Designing a minibinder against a cyanovirin-N-like protein

A leucine at the very end of the target chain offers a hydrophobic side chain to an otherwise largely polar and charged site. The target is a cyanovirin-N-like protein from Dothideomycetes, possibly a single domain of it, and the binder is a helical protein of 94 residues. All structures and binding effects described here are inferred by computation, not observed in experiments.

Target sequence: MSFSKSSHTIALSSDSFLSAKCRTCGGEWQDSSVRLNDFLGNEDGAFQLGDRDFSLTAKDAAIEQTEDCCVLKACLRKRDGSWQEASVELDAFISNQDGELCL

Starting binder sequence: SLKEEVIELAKKVLEKVKNGEDADDLIEELIIKLEEFIEEILEEAEEDDEEARYYASILQNKADYLRDIMEYDDYYKAKIFRFILESLIDKLEN

The predicted pose of the binder on its target:
């Protein structure tokens, strides 16, 4: 189940820490965070799952949340030194498991 | 070919990881084979072949990442391995 539908106060800090208040099975809210740099990278201006440290070559990283999804957007540096707008849907690989953000 | 051997081994590891099976020995074998393939790329590449050298660098990053996760991880370890392996197979096939 996508974490964004069972979490609130979703925020990005230090350019790579995703935090949220996630609903537990008991109906309570628990603070949880995950370091996106641990599994998300930048390959020639595109987000790459299965790589790491995307934020080192990124700027303007931000979370855009809608009713149905939670999207990370940033400008990522390409091989040629130019910057490219990129996005990735975080609900595709992050879930809320009993108040904990999980992969 | 060495590339084909790496692909087959990576797919075998991915299947074990998906099934929750211990794949540590097989991952070590994969890293060795992958680095052998990287060496082959670099030996065959002309000095000015920037695309081959970039490709080799991407593959080496995958090898380094797998090695790091093997040594320090029990936090999301299986999921991170799966992400790395899927990305690696994609880079080798496409």
């Amino acid at each position: 189940m996508s974490f964004s539908k069972s979490s609130h106060t979703i925020a990005l800090s230090s350019d790579s820490f995703l935090s949220a208040k996630c609903r537990t099975c008991g109906g309570e809210w628990q603070d949880s965070s995950v370091r996106l740099n641990d599994f998300l990278g930048n390959e020639d201006g595109a987000f790459q799952l299965g790589d790491r440290d995307f934020s080192l070559t990124a700027k303007d990283a931000a979370i855009e949340q809608t009713e149905d999804c939670c999207v990370l957007k940033a400008c990522l540096r390409k091989r040629d030194g130019s910057w490219q707008e990129a996005s990735v849907e975080l609900d595709a690989f992050i879930s809320n498991q009993d108040g904990e953000l999980c992969l | 070919s060495l590339k084909e051997e790496v692909i087959e081994l990576a797919k075998k590891v991915l299947e074990k990881v998906k099934n929750g099976e211990d794949a540590d020995d097989l991952i070590e074998e994969l890293i060795i084979k992958l680095e052998e393939f990287i060496e082959e790329i670099l030996e065959e590449a002309e000095e000015d072949d920037e695309e081959a050298r970039y490709y080799a660098s991407i593959l080496q990053n995958k090898a380094d990442y797998l090695r790091d996760i093997m040594e320090y991880d029990d936090y999301y370890k299986a999921k991170i391995f799966r992400f790395i392996l899927e990305s690696l197979i994609d880079k080798l096939e496409n």

The starting design, which is the first running best, meets the target with helices 3 and 4. Each variant is built on the running best and replaces it only if predicted to bind better. All changes are to the binder.

1. Binding by the p.Tyr54Phe/p.Tyr76Trp variant is predicted to trail that of the running best. Phe54 in helix 3 still rests against target Arg79. Trp76 in helix 4 lies against target Val34 and Leu103 but lacks the tyrosine's hydrogen bond to the backbone of target Leu101, and binder Phe83 loses target Phe39. The extra bulk may not repay these losses.

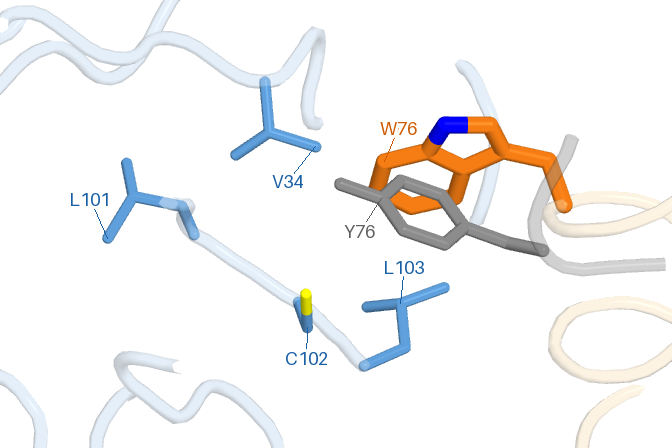
The p.Tyr76Trp change near target Val34, Leu101 and Leu103, with the old side chain gray, the new one orange and target residues blue. Only one of the repeated predictions is pictured each time, with dashes for its possible hydrogen bonds; the text goes by what most predictions agree on, which may be fewer bonds.

2. In the p.Lys79Phe/p.Phe83Ser variant, the predicted interaction with the target is greatly weakened, and no reliable complex emerges. In helix 4, Lys79 had hydrogen-bonded to the backbone of target Leu103, while Phe83 covered target Phe39, Leu49, Phe93 and Leu103. A small, polar serine probably leaves this hydrophobic patch bare, although either change could be responsible.

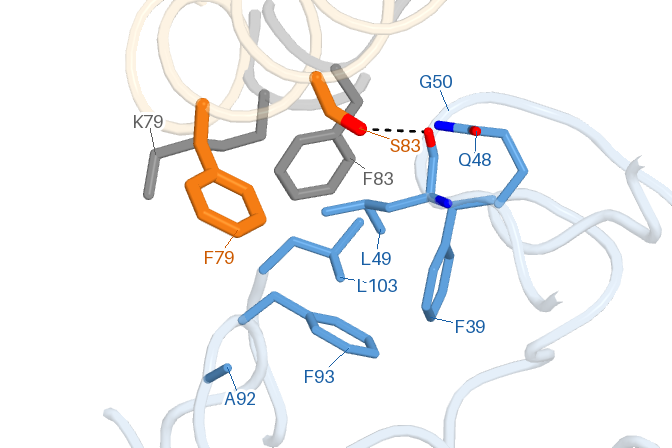
The p.Lys79Phe/p.Phe83Ser changes near target Phe39, Leu49, Phe93 and Leu103.

3. The p.Tyr65Ile/p.Phe83Leu/p.Lys91Arg variant's predicted binding falls far short of the running best, and its placement is uncertain. Tyr65 in helix 3 had lain across target Gly50, Asp51 and Arg52 and hydrogen-bonded to the Asp38 backbone, a combination isoleucine cannot offer. However, the variant also alters the hydrophobic contact at 83 and the lysine paired with target Glu43.

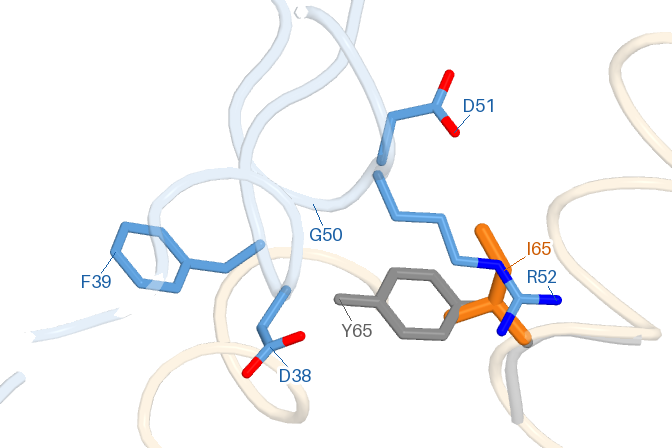
The p.Tyr65Ile change, overlaid on the earlier complex, near target Asp38, Gly50, Asp51 and Arg52.

4. Here p.Lys79Met/p.Ser87Gln sharply lowers predicted binding, leaving no dependable model of the complex. Methionine lacks the amino group that lysine offered the backbone of target Leu103. Glutamine may be too long for the place in helix 4 where serine hydrogen-bonded to target Gln48.

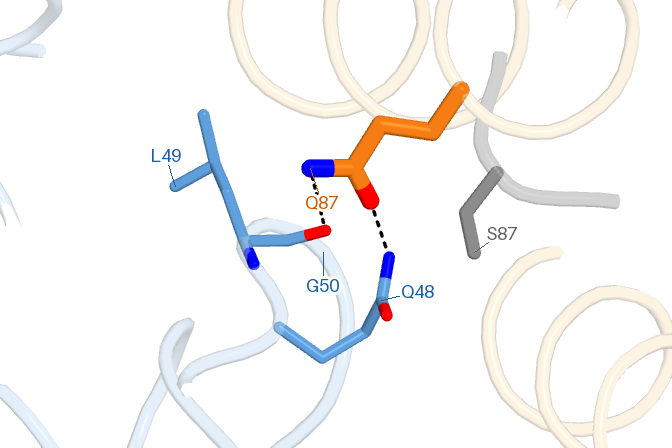
The p.Ser87Gln change near target Gln48, Leu49 and Gly50.

5. In terms of predicted binding, p.Glu50Ser/p.Ile58Arg/p.Ser87Asn is an improvement and becomes the running best. In helix 3, Arg58 trades isoleucine's contact with target Glu43 for a salt bridge to target Asp51, while Ser50, like the glutamate, only grazes target Arg79. Asn87 keeps the bond to target Gln48, adds one to the Leu49 backbone and sits against Gly50. Binder Tyr76 also gains a hydrogen bond to target Asp38. Better polar pairing plausibly explains the gain, though no change is isolated.

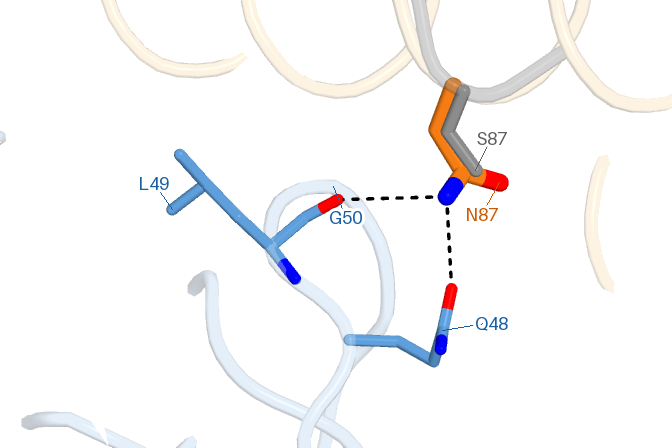
The p.Ser87Asn change near target Gln48, Leu49 and Gly50.

6. Modelled binding by the p.Glu51Asp/p.Ile80Leu variant resembles that of the running best, which is retained. The shorter acid in helix 3 keeps the salt bridge to target Arg79, and Leu80 in helix 4 remains at the fringe of the interface. Binder Ser50 gains a backbone hydrogen bond to target Arg79, perhaps offset by Lys62 losing target Gly50 and Tyr76 losing target Asp38.

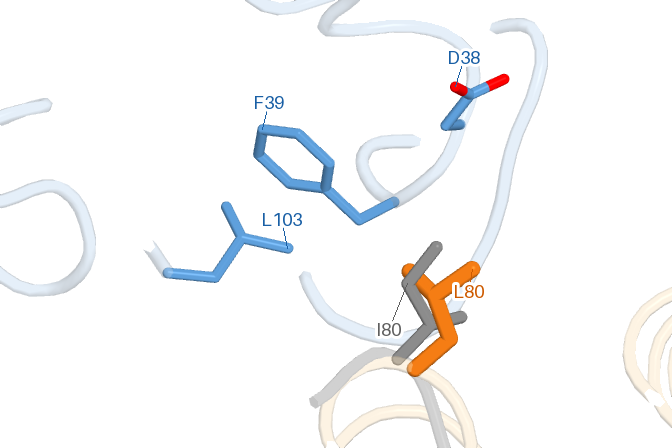
The p.Ile80Leu change near target Asp38, Phe39 and Leu103.

7. In the p.Arg82Lys/p.Phe83Leu variant, the predicted interaction is strengthened, giving a new running best. Neither residue at 82 engages the target steadily, and Leu83 meets target Phe39, Leu49 and Leu103, as phenylalanine did. Binder Tyr72 now leans on target Asp38, while Tyr76 and Lys79 lose contacts with target Leu103. These exchanges do not clearly explain the gain, but leucine's acceptance here points to position 65 or 91 in variant 3.

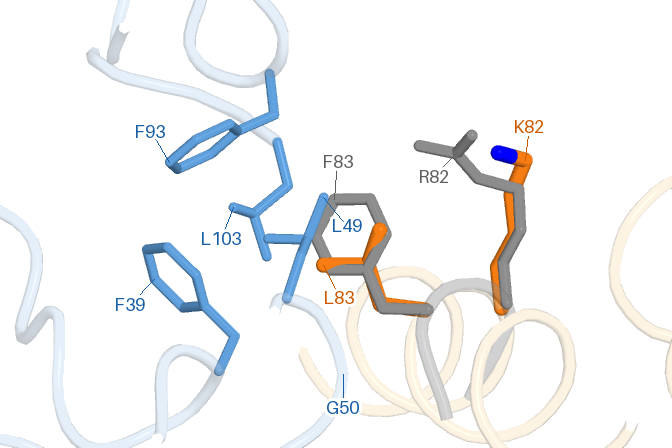
The p.Arg82Lys/p.Phe83Leu changes, shown with target Phe39, Leu49, Phe93 and Leu103.

8. The p.Glu51Ala/p.Asp68Ala/p.Leu83Ile variant is computed to underperform the running best by a wide margin, with no trustworthy binding arrangement. The alanines remove helix 3's salt bridges to target Arg79 and Arg52. Isoleucine, which branches closer to the backbone than leucine, may also fit the hydrophobic patch poorly.

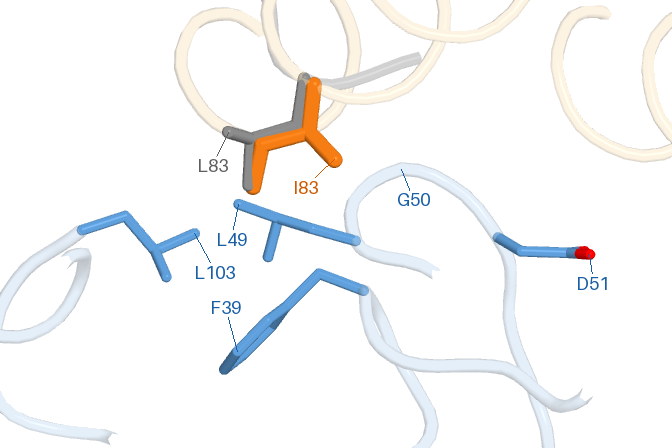
The p.Leu83Ile change, overlaid on the earlier complex, near target Phe39, Leu49 and Leu103.

9. Here p.Asp48Gly/p.Ile80Leu keeps predicted binding steady and is not carried forward. Loop position 48 has no lasting target contact in either form. Leu80 settles against target Asp38 and Phe39, where isoleucine made only glancing contact. The gain may be balanced by binder Lys62 losing its bond to target Gly50 and Tyr72 its packing against target Asp38.

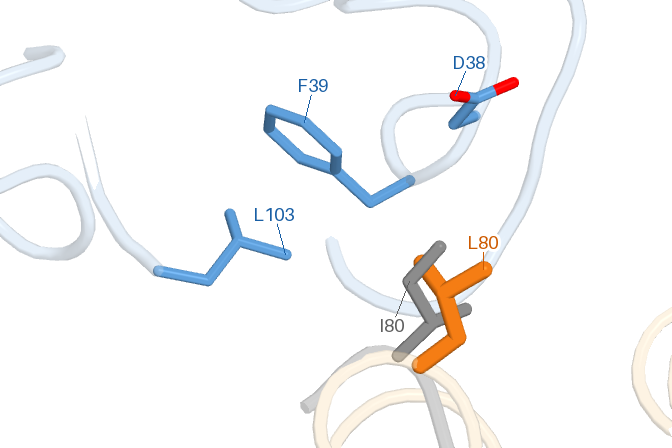
The p.Ile80Leu change beside target Asp38, Phe39 and Leu103.

10. For predicted binding, p.Lys79Pro/p.Leu83His is a large step backward, and the binder shifts on the target. His83 keeps target Leu49 and hydrogen-bonds to the Ala92 backbone, but gives up Phe39 and Leu103. Pro79 still touches target Leu103. A polar ring probably suits the hydrophobic patch badly, and proline may distort helix 4.

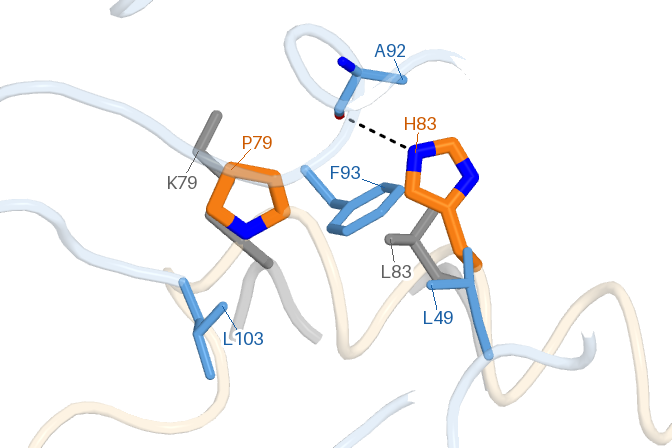
The p.Lys79Pro/p.Leu83His changes near target Leu49, Ala92 and Leu103, with the old binder overlaid on the new complex.

11. Predicted binding by the p.Glu4Tyr/p.Glu40Gln/p.Glu46Asp variant matches that of the running best, which stays. These positions lie in helix 1, helix 2 and a loop. None holds a target contact before or after, which is consistent with the outcome.

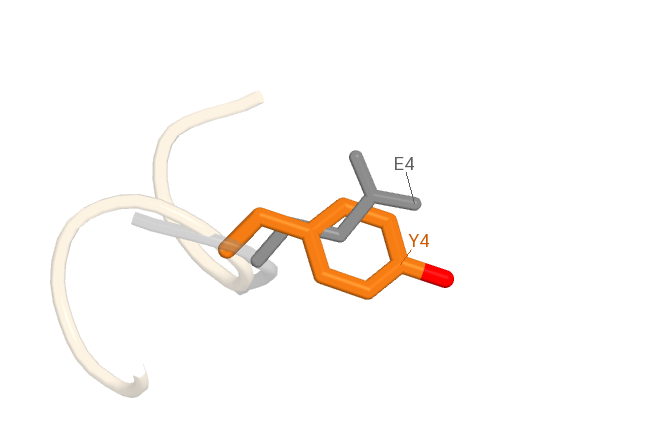
The p.Glu4Tyr change, with no target residue close enough to be drawn.

12. In the p.Tyr54Asp/p.Tyr76Phe variant, the modelled interaction is much weaker. Asp54 scarcely reaches target Arg79, against which the tyrosine ring had rested. Phe76 has no hydroxyl for target Asp38 and lies against Val34 and Leu103 instead. Binder Glu51 and Arg58 lose their salt bridges, and Arg58 comes near the like-charged target Arg79, suggesting a wider disturbance of the charge network.

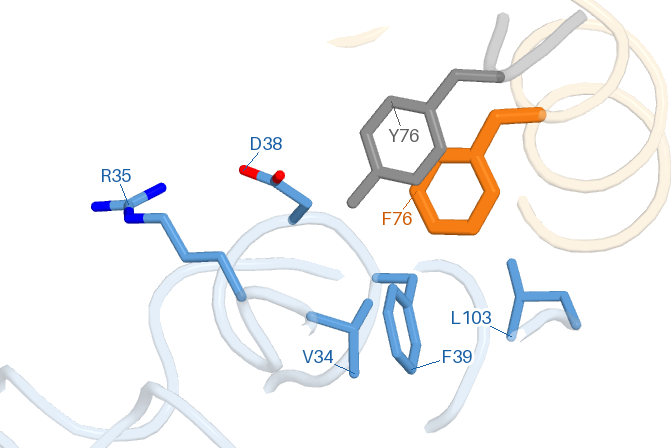
The p.Tyr76Phe change near target Val34, Asp38 and Leu103.

13. The p.Glu51Asp/p.Leu66Met/p.Ile80Leu variant is predicted to outperform the running best and replaces it. Binder Asp51 keeps the bridge to target Arg79, Leu80 nestles against target Asp38 and Phe39, and helix 3 position 66 stays out of steady contact. Binder Ser50 gains a backbone bond to target Arg79, Arg58 bonds to the target Asn42 backbone, and Lys62 pairs with target Asp51, although Tyr72 releases target Asp38. The changes at 51 and 80 were neutral in variant 6, so the gain may depend on Met66 or on the changes adopted in variant 7.

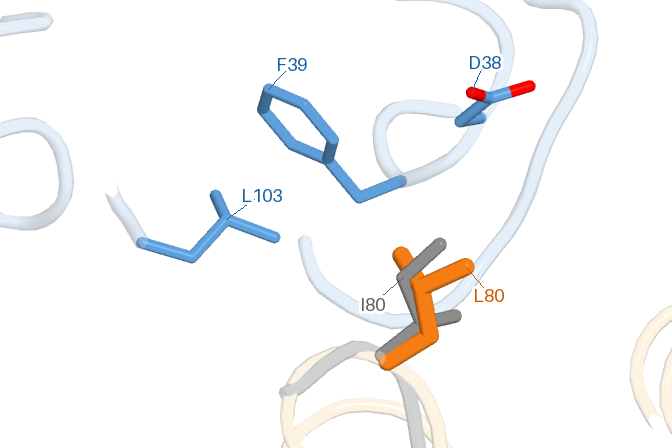
The p.Ile80Leu change with target Asp38, Phe39 and Leu103.

14. Here p.Arg58Ser/p.Tyr65Leu/p.Tyr76Asn lowers predicted binding substantially. Ser58 abandons arginine's links to target Asn42, Glu43 and Asp51. Leu65 still meets target Asp51 and Arg52 but loses Gly50 and the hydrogen bonds to the target backbone, while Asn76 gives up target Asp38. The shorter side chains apparently cannot reach the polar partners of their predecessors.

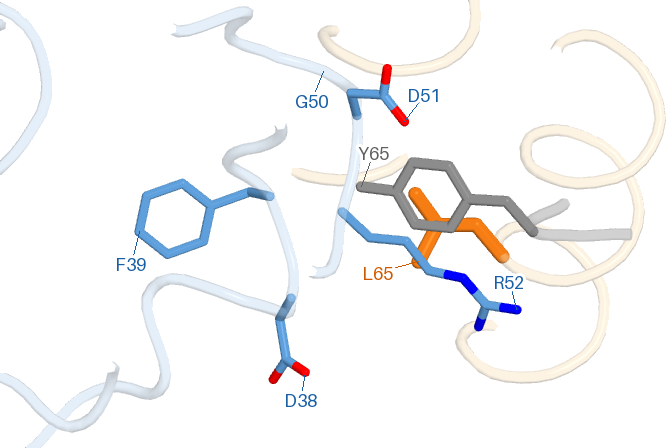
The p.Tyr65Leu change near target Asp38, Gly50, Asp51 and Arg52.

15. In terms of predicted binding, p.Tyr54His/p.Arg58Gln/p.Tyr76Phe is a major setback. His54 stays against target Arg79 but lacks the hydrogen bond that Tyr54 now makes to target Glu43. Neutral Gln58 bonds to that glutamate but cannot form salt bridges, and Phe76 only brushes target Asp38. Keeping rings and polarity seems insufficient without the hydroxyls and positive charge.

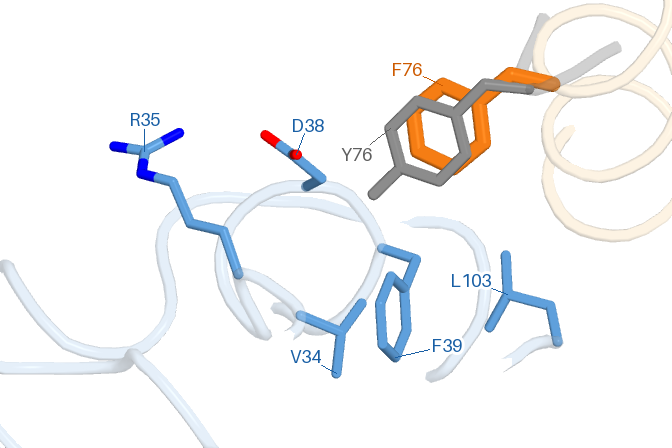
The p.Tyr76Phe change beside target Asp38, Phe39 and Leu103.

16. Computed binding by the p.Ile7Leu/p.Glu43Ser/p.Asp73Glu variant resembles that of the running best, so it is not adopted. These positions, in helix 1, helix 2 and a loop, make no sustained target contact in either form. Binder Lys62 loses its salt bridge to target Asp51 at no evident cost.

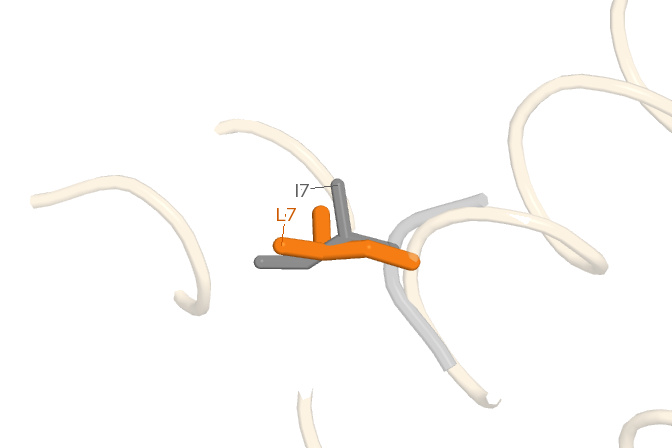
The p.Ile7Leu change, with no target residue near enough to be shown.

The best design overall is variant 13, which accumulates p.Glu50Ser/p.Glu51Asp/p.Ile58Arg/p.Leu66Met/p.Ile80Leu/p.Arg82Lys/p.Phe83Leu/p.Ser87Asn. It is predicted to bind far better than the starting design, with a confidently modelled interface.

Final binder sequence: SLKEEVIELAKKVLEKVKNGEDADDLIEELIIKLEEFIEEILEEAEEDDSDARYYASRLQNKADYMRDIMEYDDYYKAKLFKLILENLIDKLEN

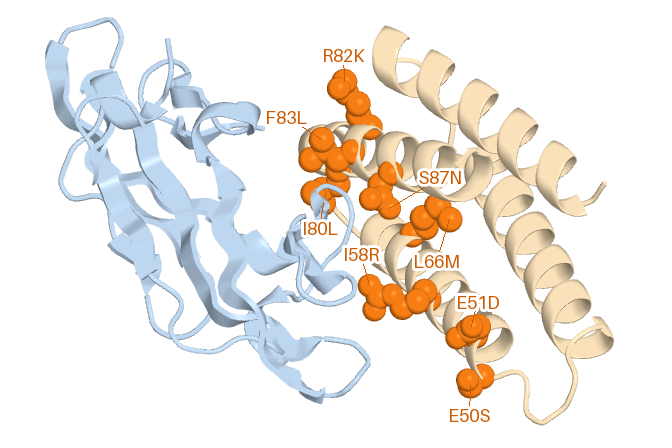
The final complex, with the target pale blue, the binder pale orange and side chains that differ from the start as orange spheres.

The predictions favor a binder with a hydrophobic center surrounded by matched polar contacts. In helix 4, this means leucine at 83 against target Phe39, Leu49 and Leu103, supported by Leu80 and Lys79. Asparagine at 87 suits target Gln48 and the Leu49 backbone, and tyrosine at 76 suits target Asp38. In helix 3, they favor acids at 51 and 68 for target Arg79 and Arg52, and positive side chains at 58 and 62 near target Asp51. Tyrosines at 54 and 65 combine packing with hydrogen bonding, the first at target Arg79 and Glu43, the second along target Gly50 to Arg52 and the Asp38 backbone.

The predictions disfavor replacing these tyrosines or Lys79, removing the helix 3 charges, glutamine at 87, and polar or beta-branched residues at 83. Because changes always came in groups, these preferences are inferences from combinations, and changes confined to positions away from the interface make little predicted difference.